# Nanobody substitutions at the interface with a Strongyloidea PID domain-containing protein

The target is a PID domain-containing protein from Strongyloidea.

Target sequence: MDFTFSTCYLGDTKVRFFERFDSHNNVTHESYRSNEENVVDQIENAQIDGILPVEANELQKVNVRVSKHGVWISRNVDSTTVDRIPLVNIVFSLAYDDGFNKYNVAMVVKARQYEPEYKCHVFQCNSLREADEFLRKIDHLFDSVVDTIERREAEECEWVDV

Starting nanobody, numbered sequentially along the chain: QWQLVESGGGLVQAGGSLRLSCTASGFTVSRAIMGWYRQTAGNEREWVAWIFNVLHSEYADSVKGRFTISRDNAKNTVYLQMNSLKPEDTAVYYCAAESRRGLLSSGEYYWGQGTPVTVSS

Folding the sequences together gives this model.
Amino acid sequence: MDFTFSTCYLGDTKVRFFERFDSHNNVTHESYRSNEENVVDQIENAQIDGILPVEANELQKVNVRVSKHGVWISRNVDSTTVDRIPLVNIVFSLAYDDGFNKYNVAMVVKARQYEPEYKCHVFQCNSLREADEFLRKIDHLFDSVVDTIERREAEECEWVDV
Amino acid sequence: QWQLVESGGGLVQAGGSLRLSCTASGFTVSRAIMGWYRQTAGNEREWVAWIFNVLHSEYADSVKGRFTISRDNAKNTVYLQMNSLKPEDTAVYYCAAESRRGLLSSGEYYWGQGTPVTVSS
């Protein structure tokens, strides 16, 4: 089943996966710092640097379609495609409180199969409920696709419902 | 209560193989970022591998090509297959889980008790 969100899109930024750094407290290498914390730090640094906005403007309203094929981002004003993200390229997603009464959803994707860098798409929701629903739908559809892949390897390809 | 239980450690000869298991209770491994770390006495824990999902995993350079992280969602278990083991791989291996920020709890790691692995020359 397809699921569509009306939300805001702050853009994307490059992110690195996070060499885990040891228990010694370096500024950027705190002990046991999670991948989610590192992604949020990189998003916030991009906002400080002016690469991403902190708050979406009216032209950044988007419709986000989530399906077994992935995530399709289109502009609300004219329906032009902003991006198409294959579901299999999604590495993980998270939601966080931006501290200004907004709840952002960050979606980390493999930017290119043959390149080492990752990309993070940032959506801005008006409520925790909206952000949580977006995450749950992505997770559910990803698990459904994974289940289909495992069945194909064991048997034959089957249809994946949405 | 979230719990992680490691198993499968032991003594193995250099060049050998060992498979570690980490069974989770209180949460679903597919909804967390699962990982393995290792630690020798007097040293800090060293990251070994993460599994973000069945299609995306990352490895420390010291273990790439030799270790494989995987999971079995039906058993709620994460594995670390360790091949071509070296004496340098001797450590206590810990399973770890990262909770999702904003859904479960913010930025917390959950750790198992560890399973010792000794690789003899």
């Amino acid at each position: 089943m397809d699921f569509t969100f009306s939300t805001c899109y702050l853009g994307d930024t490059k992110v690195r996966f996070f060499e885990r750094f040891d228990s010694h407290n370096n500024v950027t290498h705190e002990s046991y710092r999670s991948n989610e914390e590192n992604v949020v730090d990189q998003i916030e640094n991009a906002q400080i640097d002016g690469i991403l906005p902190v708050e979406a403007n009216e032209l950044q309203k988007v419709n986000v379609r989530v399906s077994k094929h992935g995530v399709w981002i289109s502009r609300n004003v004219d329906s032009t495609t902003v991006d198409r993200i294959p579901l299999v390229n999604i590495v993980f997603s998270l939601a966080y409180d931006d501290g200004f009464n907004k709840y952002n959803v960050a979606m980390v994707v493999k930017a290119r199969q043959y390149e080492p860098e990752y990309k993070c798409h940032v959506f801005q929701c008006n409520s925790l409920r909206e952000a949580d629903e977006f995450l749950r739908k992505i997770d559910h559809l990803f698990d459904s696709v994974v289940d289909t892949i495992e069945r194909r390897e064991a048997e034959e390809c089957e249809w994946v419902d949405v | 209560q979230w719990q992680l239980v490691e198993s499968g450690g032991g003594l193995v000869q250099a060049g050998g193989s060992l498979r570690l298991s980490c069974t989770a209770s209180g949460f679903t491994v597919s909804r967390a970022i699962m990982g393995w770390y290792r630690q020798t006495a007097g040293n800090e824990r060293e990251w070994v591998a993460w599994i973000f999902n069945v299609l995306h995993s990352e490895y420390a350079d010291s273990v790439k090509g030799r270790f494989t992280i995987s999971r079995d969602n039906a058993k709620n278990t994460v594995y670390l297959q360790m091949n071509s083991l070296k004496p340098e791989d001797t450590a206590v291996y810990y399973c770890a889980a990262e909770s999702r920020r904003g859904l479960l709890s913010s930025g917390e790691y959950y750790w198992g008790q560890g399973t010792p692995v000794t690789v003899s020359s």

All structures and outcomes here are computed, so each verdict reflects a predicted interface and not a measured affinity.

## CDR2 and CDR1

Asn53Leu, in CDR2 of the starting nanobody, is predicted to be severely damaging. Asn53 hydrogen-bonds to the backbone of target Ile90 and Val91 and rests against target Phe142. Leucine keeps the Phe142 contact, but its side chain cannot form hydrogen bonds, and the pose shifts. The amide probably holds the loop in register with the target.

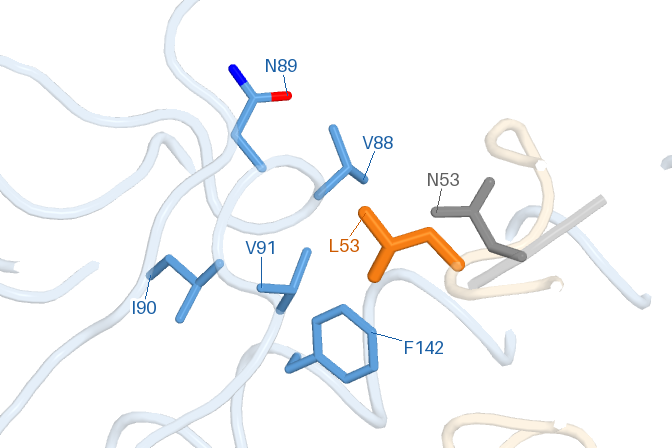
Asn53Leu near target Ile90, Val91 and Phe142, with the old binder laid onto the new pose, the old side chain in gray, the new one in orange and target residues in blue. Dashes in these pictures mark polar contacts in a single prediction; a bond that most other predictions lack is treated as absent in the text.

With Leu55Phe, also in CDR2, the modelled interface improves. Leucine lies against target Val88 and Phe142, and the larger ring keeps both while reaching Val145, which suggests that it fills this hydrophobic patch more fully. Elsewhere, binder Arg31 gains a salt bridge to target Asp139, and binder Arg101 a backbone hydrogen bond to target Ala95. This variant becomes the parent, the design on which further substitutions are made and against which they are judged.

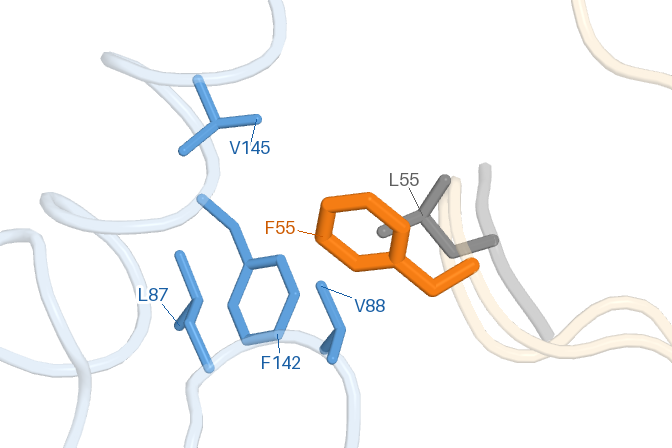
Leu55Phe beside target Leu87, Val88, Phe142 and Val145.

Phe52Leu in CDR2 is expected to give a much weaker binder. Phe52 sits against target Phe17, Val91 and Phe92, whereas leucine no longer reaches Phe92. The salt bridge from binder Glu58 to target Lys110 also disappears. Hydrophobicity alone seems insufficient here, and the breadth of the ring may be what spans the cluster.

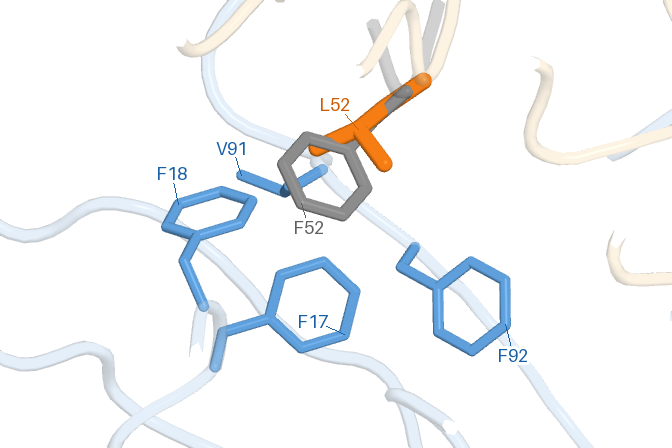
Phe52Leu among target Phe17, Phe18, Val91 and Phe92.

Arg31Leu/Phe52Tyr changes CDR1 and CDR2 together, and the modelled interface deteriorates sharply. Leu31 still touches target Asp139 but gives up arginine's salt bridges to Asp139 and Asp143. Tyr52 retains the contacts with target Phe17, Val91 and Phe92 while bringing a hydroxyl to a largely nonpolar site. Either change could be costly, and this trial does not separate them.

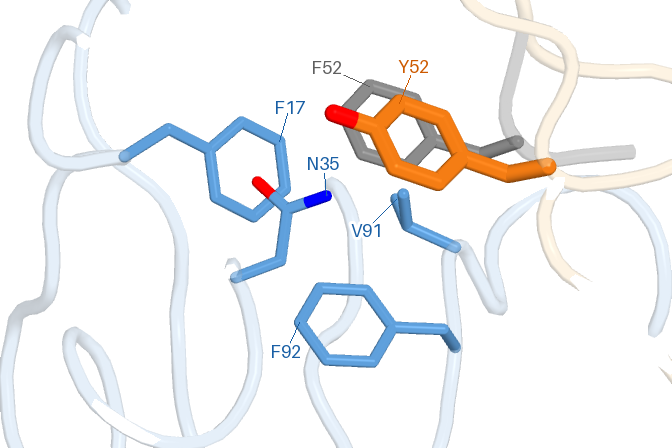
Phe52Tyr with target Phe17, Asn35, Val91 and Phe92.

Ile33Leu in CDR1 is predicted to be damaging. Leucine preserves the contact with target Phe92 and adds one with Asn35. In CDR3, however, Arg101 loses its backbone hydrogen bonds to target Glu36 and Ala95, although it gains a salt bridge to Asp132. Moving the branch point of this side chain may disturb the neighbouring loop.

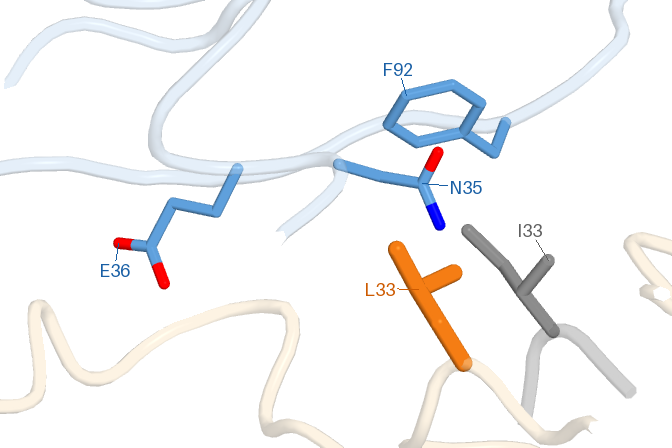
Ile33Leu next to target Asn35, Glu36 and Phe92.

The CDR2 variant His56Phe is expected to be a weaker binder than the parent. Histidine hydrogen-bonds to the backbone of target Val88 and touches Asn89, Val91 and Lys110. Phenylalanine covers more of the same stretch but cannot make that bond, and the added packing apparently does not compensate.

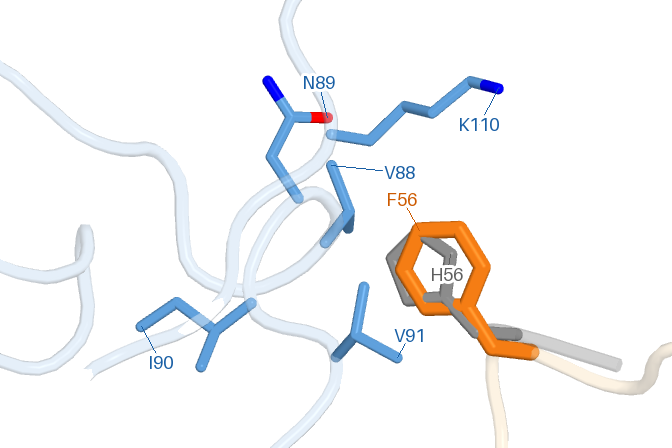
His56Phe alongside target Val88 to Val91 and Lys110.

Val54Met in CDR2 is predicted to be tolerated, with no clear gain. Valine touches Val146 on a target helix, and methionine extends to Ile149 as well. Binder Arg31 meanwhile loses its salt bridge to target Asp139, which may offset the extra reach. The parent keeps valine.

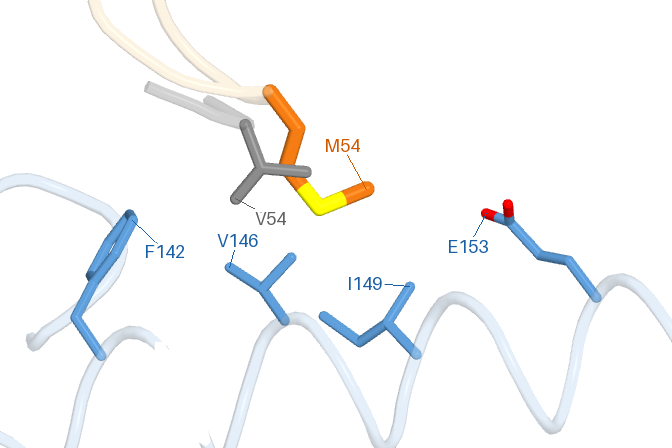
Val54Met near target Phe142, Val146 and Ile149.

Ile33Thr leaves the modelled interface about as good as before and is not carried forward. Threonine gives up the packing against target Phe92 and only grazes Asn35 and Glu36, so that packing appears dispensable. Threonine and isoleucine both branch at the beta carbon, unlike leucine, so shape near the backbone may matter more here than hydrophobicity.

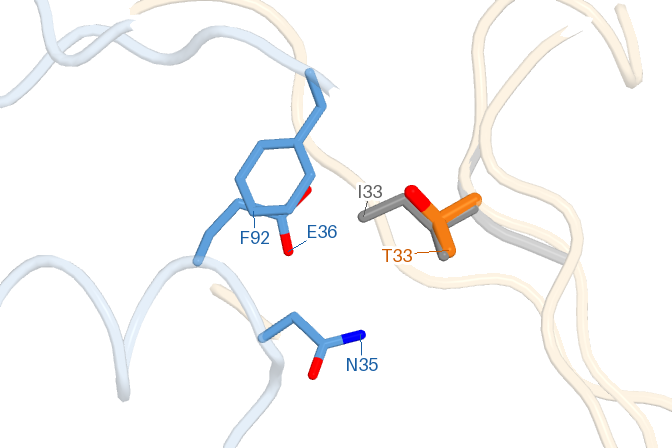
Ile33Thr with target Asn35, Glu36 and Phe92.

## CDR3 and the CDR2 contacts

Glu58His/Gly102Arg, in CDR2 and CDR3, is predicted to be tolerated without benefit. His58 lies against target Phe18 but lacks glutamate's salt bridges to target Arg20 and Lys110 and its hydrogen bond to Tyr118. Where Gly102 hardly meets the target, arginine forms a salt bridge with target Glu36, packs against Tyr96 and makes a backbone hydrogen bond with Ala95. The pose shifts, and gains at one site may cancel losses at the other. The parent is unchanged.

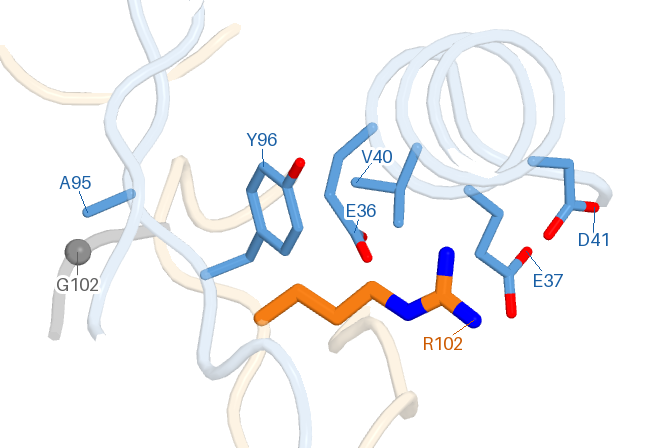
Gly102Arg near target Glu36, Ala95 and Tyr96, with the old binder laid onto the new pose.

The modelled interface deteriorates greatly with Glu98Gln in CDR3. Glu98 hydrogen-bonds to target Ser34 and Asn35 and to the backbone of Asn35 and Glu36. Of these bonds, glutamine keeps only the link to the Asn35 backbone, and the binder moves. A carboxylate accepts hydrogen bonds through both oxygens, which probably suits this site despite the like charge of target Glu36 nearby.

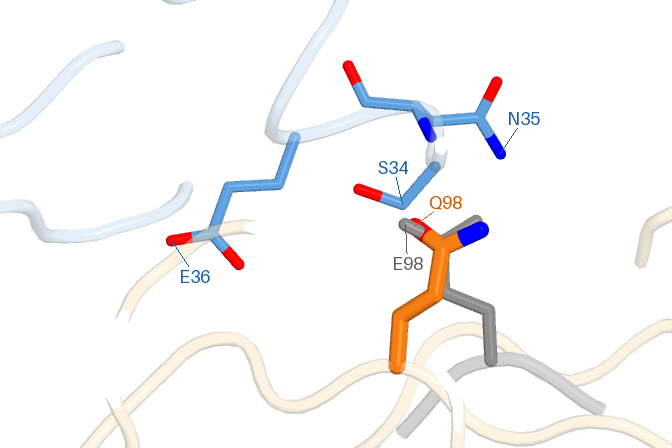
Glu98Gln beside target Ser34, Asn35 and Glu36.

Val54Ile/Tyr109Ile, in CDR2 and CDR3, is predicted to be advantageous. Ile54 keeps valine's contact with target Val146. The parent's Tyr109 only brushes target Tyr32, whereas isoleucine settles against Tyr32 and Ser34. Closer nonpolar packing may outweigh the backbone hydrogen bonds lost by binder Arg101, though neither substitution can be credited alone. Both join Phe55 in the new parent.

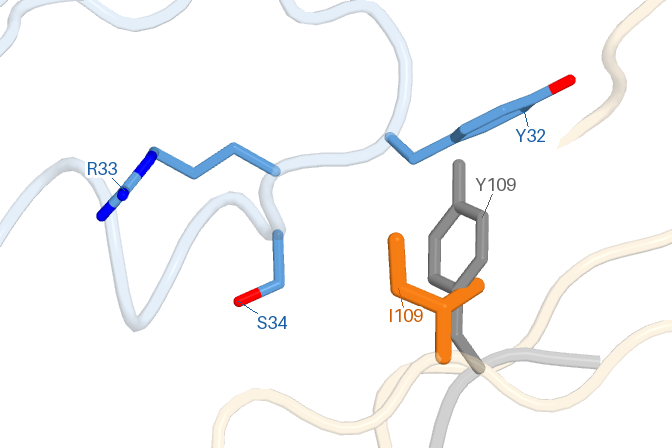
Tyr109Ile next to target Tyr32, Arg33 and Ser34.

A weaker binder is expected from Ile54Asn/Ser105Gly. Asn54 trades packing against target Val146 for a hydrogen bond to Glu150. In CDR3, Ser105 hydrogen-bonds to target Glu36 and, through its backbone, to Ala95, while glycine makes no lasting contact. The cost could come from lost hydrophobic contact, a looser CDR3 or both.

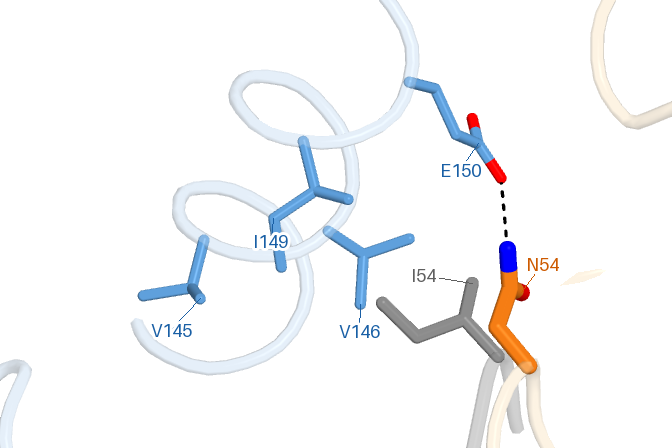
Ile54Asn near target Val146, Ile149 and Glu150.

## Around target Asn35 and Glu36

Glu98Arg is predicted to be highly damaging. The parent's glutamate fits against target Ser34 and Asn35 and bonds to the backbone of Asn35 and Glu36. With arginine, the binder cannot be placed reliably, so there are no new contacts to interpret. A long hydrogen-bond donor presumably cannot replace a compact acceptor, even beside an acidic target residue.

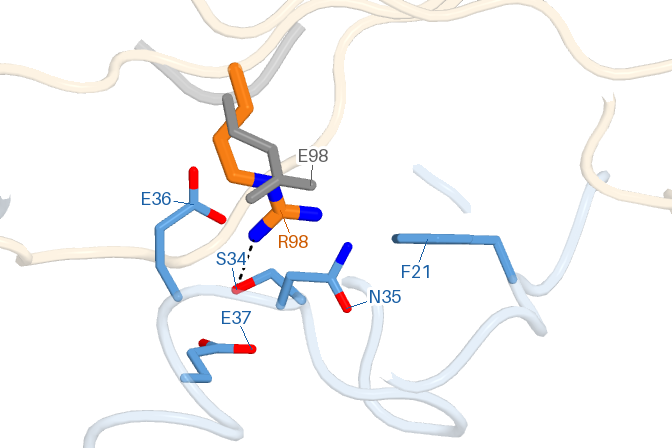
Glu98Arg with target Ser34, Asn35, Glu36 and Glu37.

Gly102Leu in CDR3 is expected to make a stronger binder. Glycine has no steady contact in the parent. Leucine nestles against target Glu36, Glu37, Val40 and Tyr96, and its backbone hydrogen-bonds to that of Ala95 and Asp97 on a target strand. Binder Ser99 and Arg100 also gain backbone hydrogen bonds to target Glu36. The side chain probably fills the space between helix and strand while making the loop less flexible. The substitution is carried into the parent.

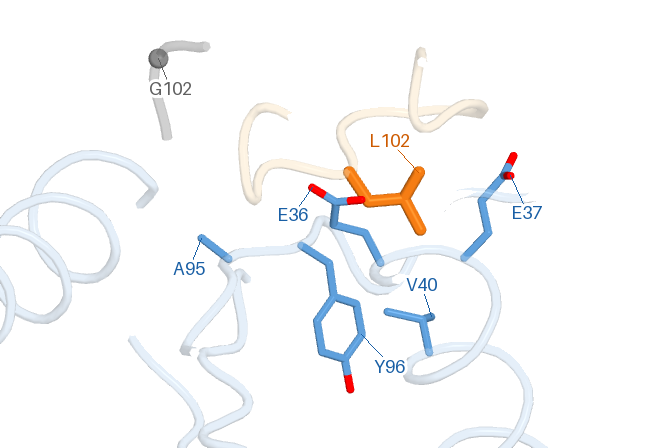
Gly102Leu among target Glu36, Glu37, Val40, Ala95 and Tyr96, with the old binder laid onto the new pose.

With Glu98Leu, the modelled interface deteriorates drastically. Leucine removes the like charge near target Glu36, but its side chain cannot reproduce glutamate's hydrogen bonds to Asn35, and no trustworthy pose emerges. Together with the glutamine and arginine variants, this points to a need for the carboxylate itself.

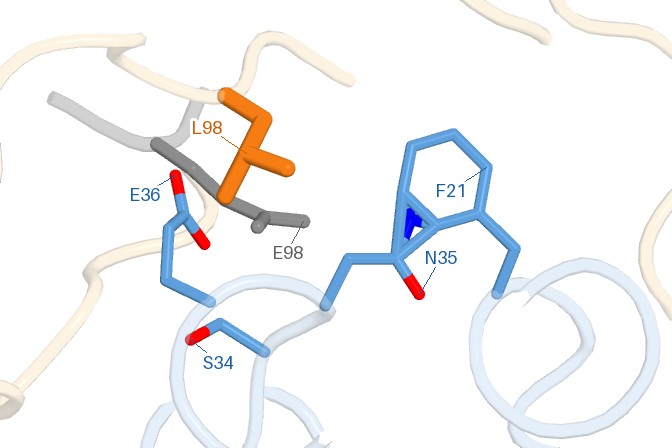
Glu98Leu beside target Phe21, Ser34, Asn35 and Glu36.

Phe52Tyr, now on its own, is predicted to be damaging. Tyrosine stays against target Val91 and Phe92 and gains a hydrogen bond to Asn35, but loses the contact with target Phe17. As with leucine at this position, part of the hydrophobic cluster is let go, although the earlier tyrosine variant kept it. The cost of burying a hydroxyl may therefore also contribute. The parent retains phenylalanine.

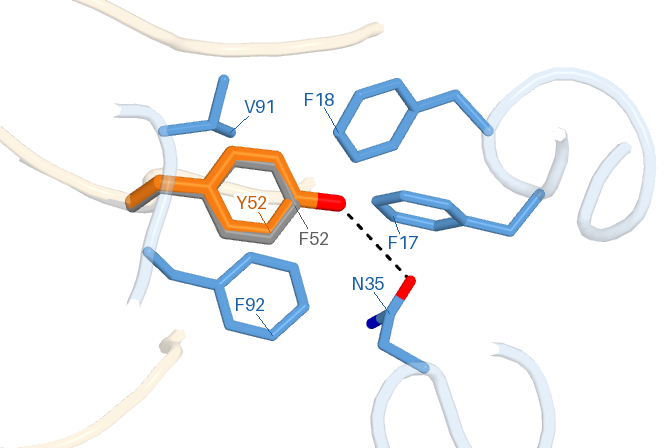
Phe52Tyr among target Phe17, Asn35, Val91 and Phe92.

## The interface as a whole

The best-ranked variant carries Val54Ile/Leu55Phe/Gly102Leu/Tyr109Ile. Its interface is modelled with confidence, and it is expected to be a much stronger binder than the starting nanobody.

Final sequence: QWQLVESGGGLVQAGGSLRLSCTASGFTVSRAIMGWYRQTAGNEREWVAWIFNIFHSEYADSVKGRFTISRDNAKNTVYLQMNSLKPEDTAVYYCAAESRRLLLSSGEIYWGQGTPVTVSS

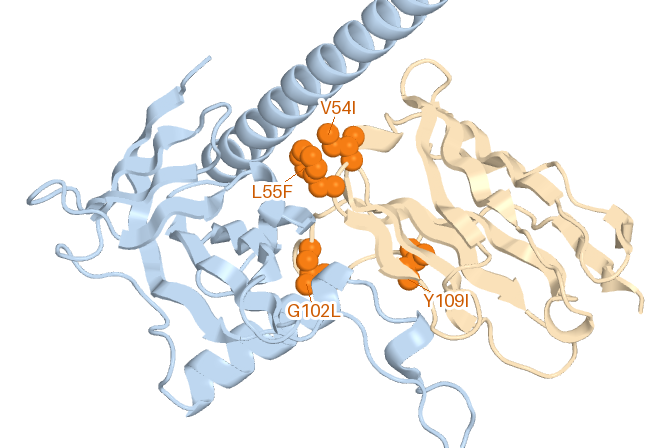
The whole final complex, with the target in pale blue, the binder in pale orange and side chains that differ from the start as orange spheres.

The predictions favor a binder that combines hydrogen bonds to the target's backbone with well-fitted hydrophobic packing. The polar anchors are binder Asn53 and His56, facing target Val88 to Val91, and binder Glu98, facing target Ser34 and Asn35. For packing, they favor phenylalanine at binder position 52 against target Phe17, Val91 and Phe92, phenylalanine at 55 against target Val88 and Phe142, and leucine at 102 between target Val40 and Tyr96. Isoleucines at binder positions 54 and 109 are favored as a pair. Binder Arg31 complements target Asp139 and Asp143, though its contribution is not isolated.

There is some predicted latitude for threonine at binder position 33 and methionine at 54. The changes to avoid are leucine at 33, leucine or tyrosine at 52, the Ile54Asn/Ser105Gly pair, nonpolar replacements for the hydrogen-bonding side chains at 53 and 56, and loss of the carboxylate at 98.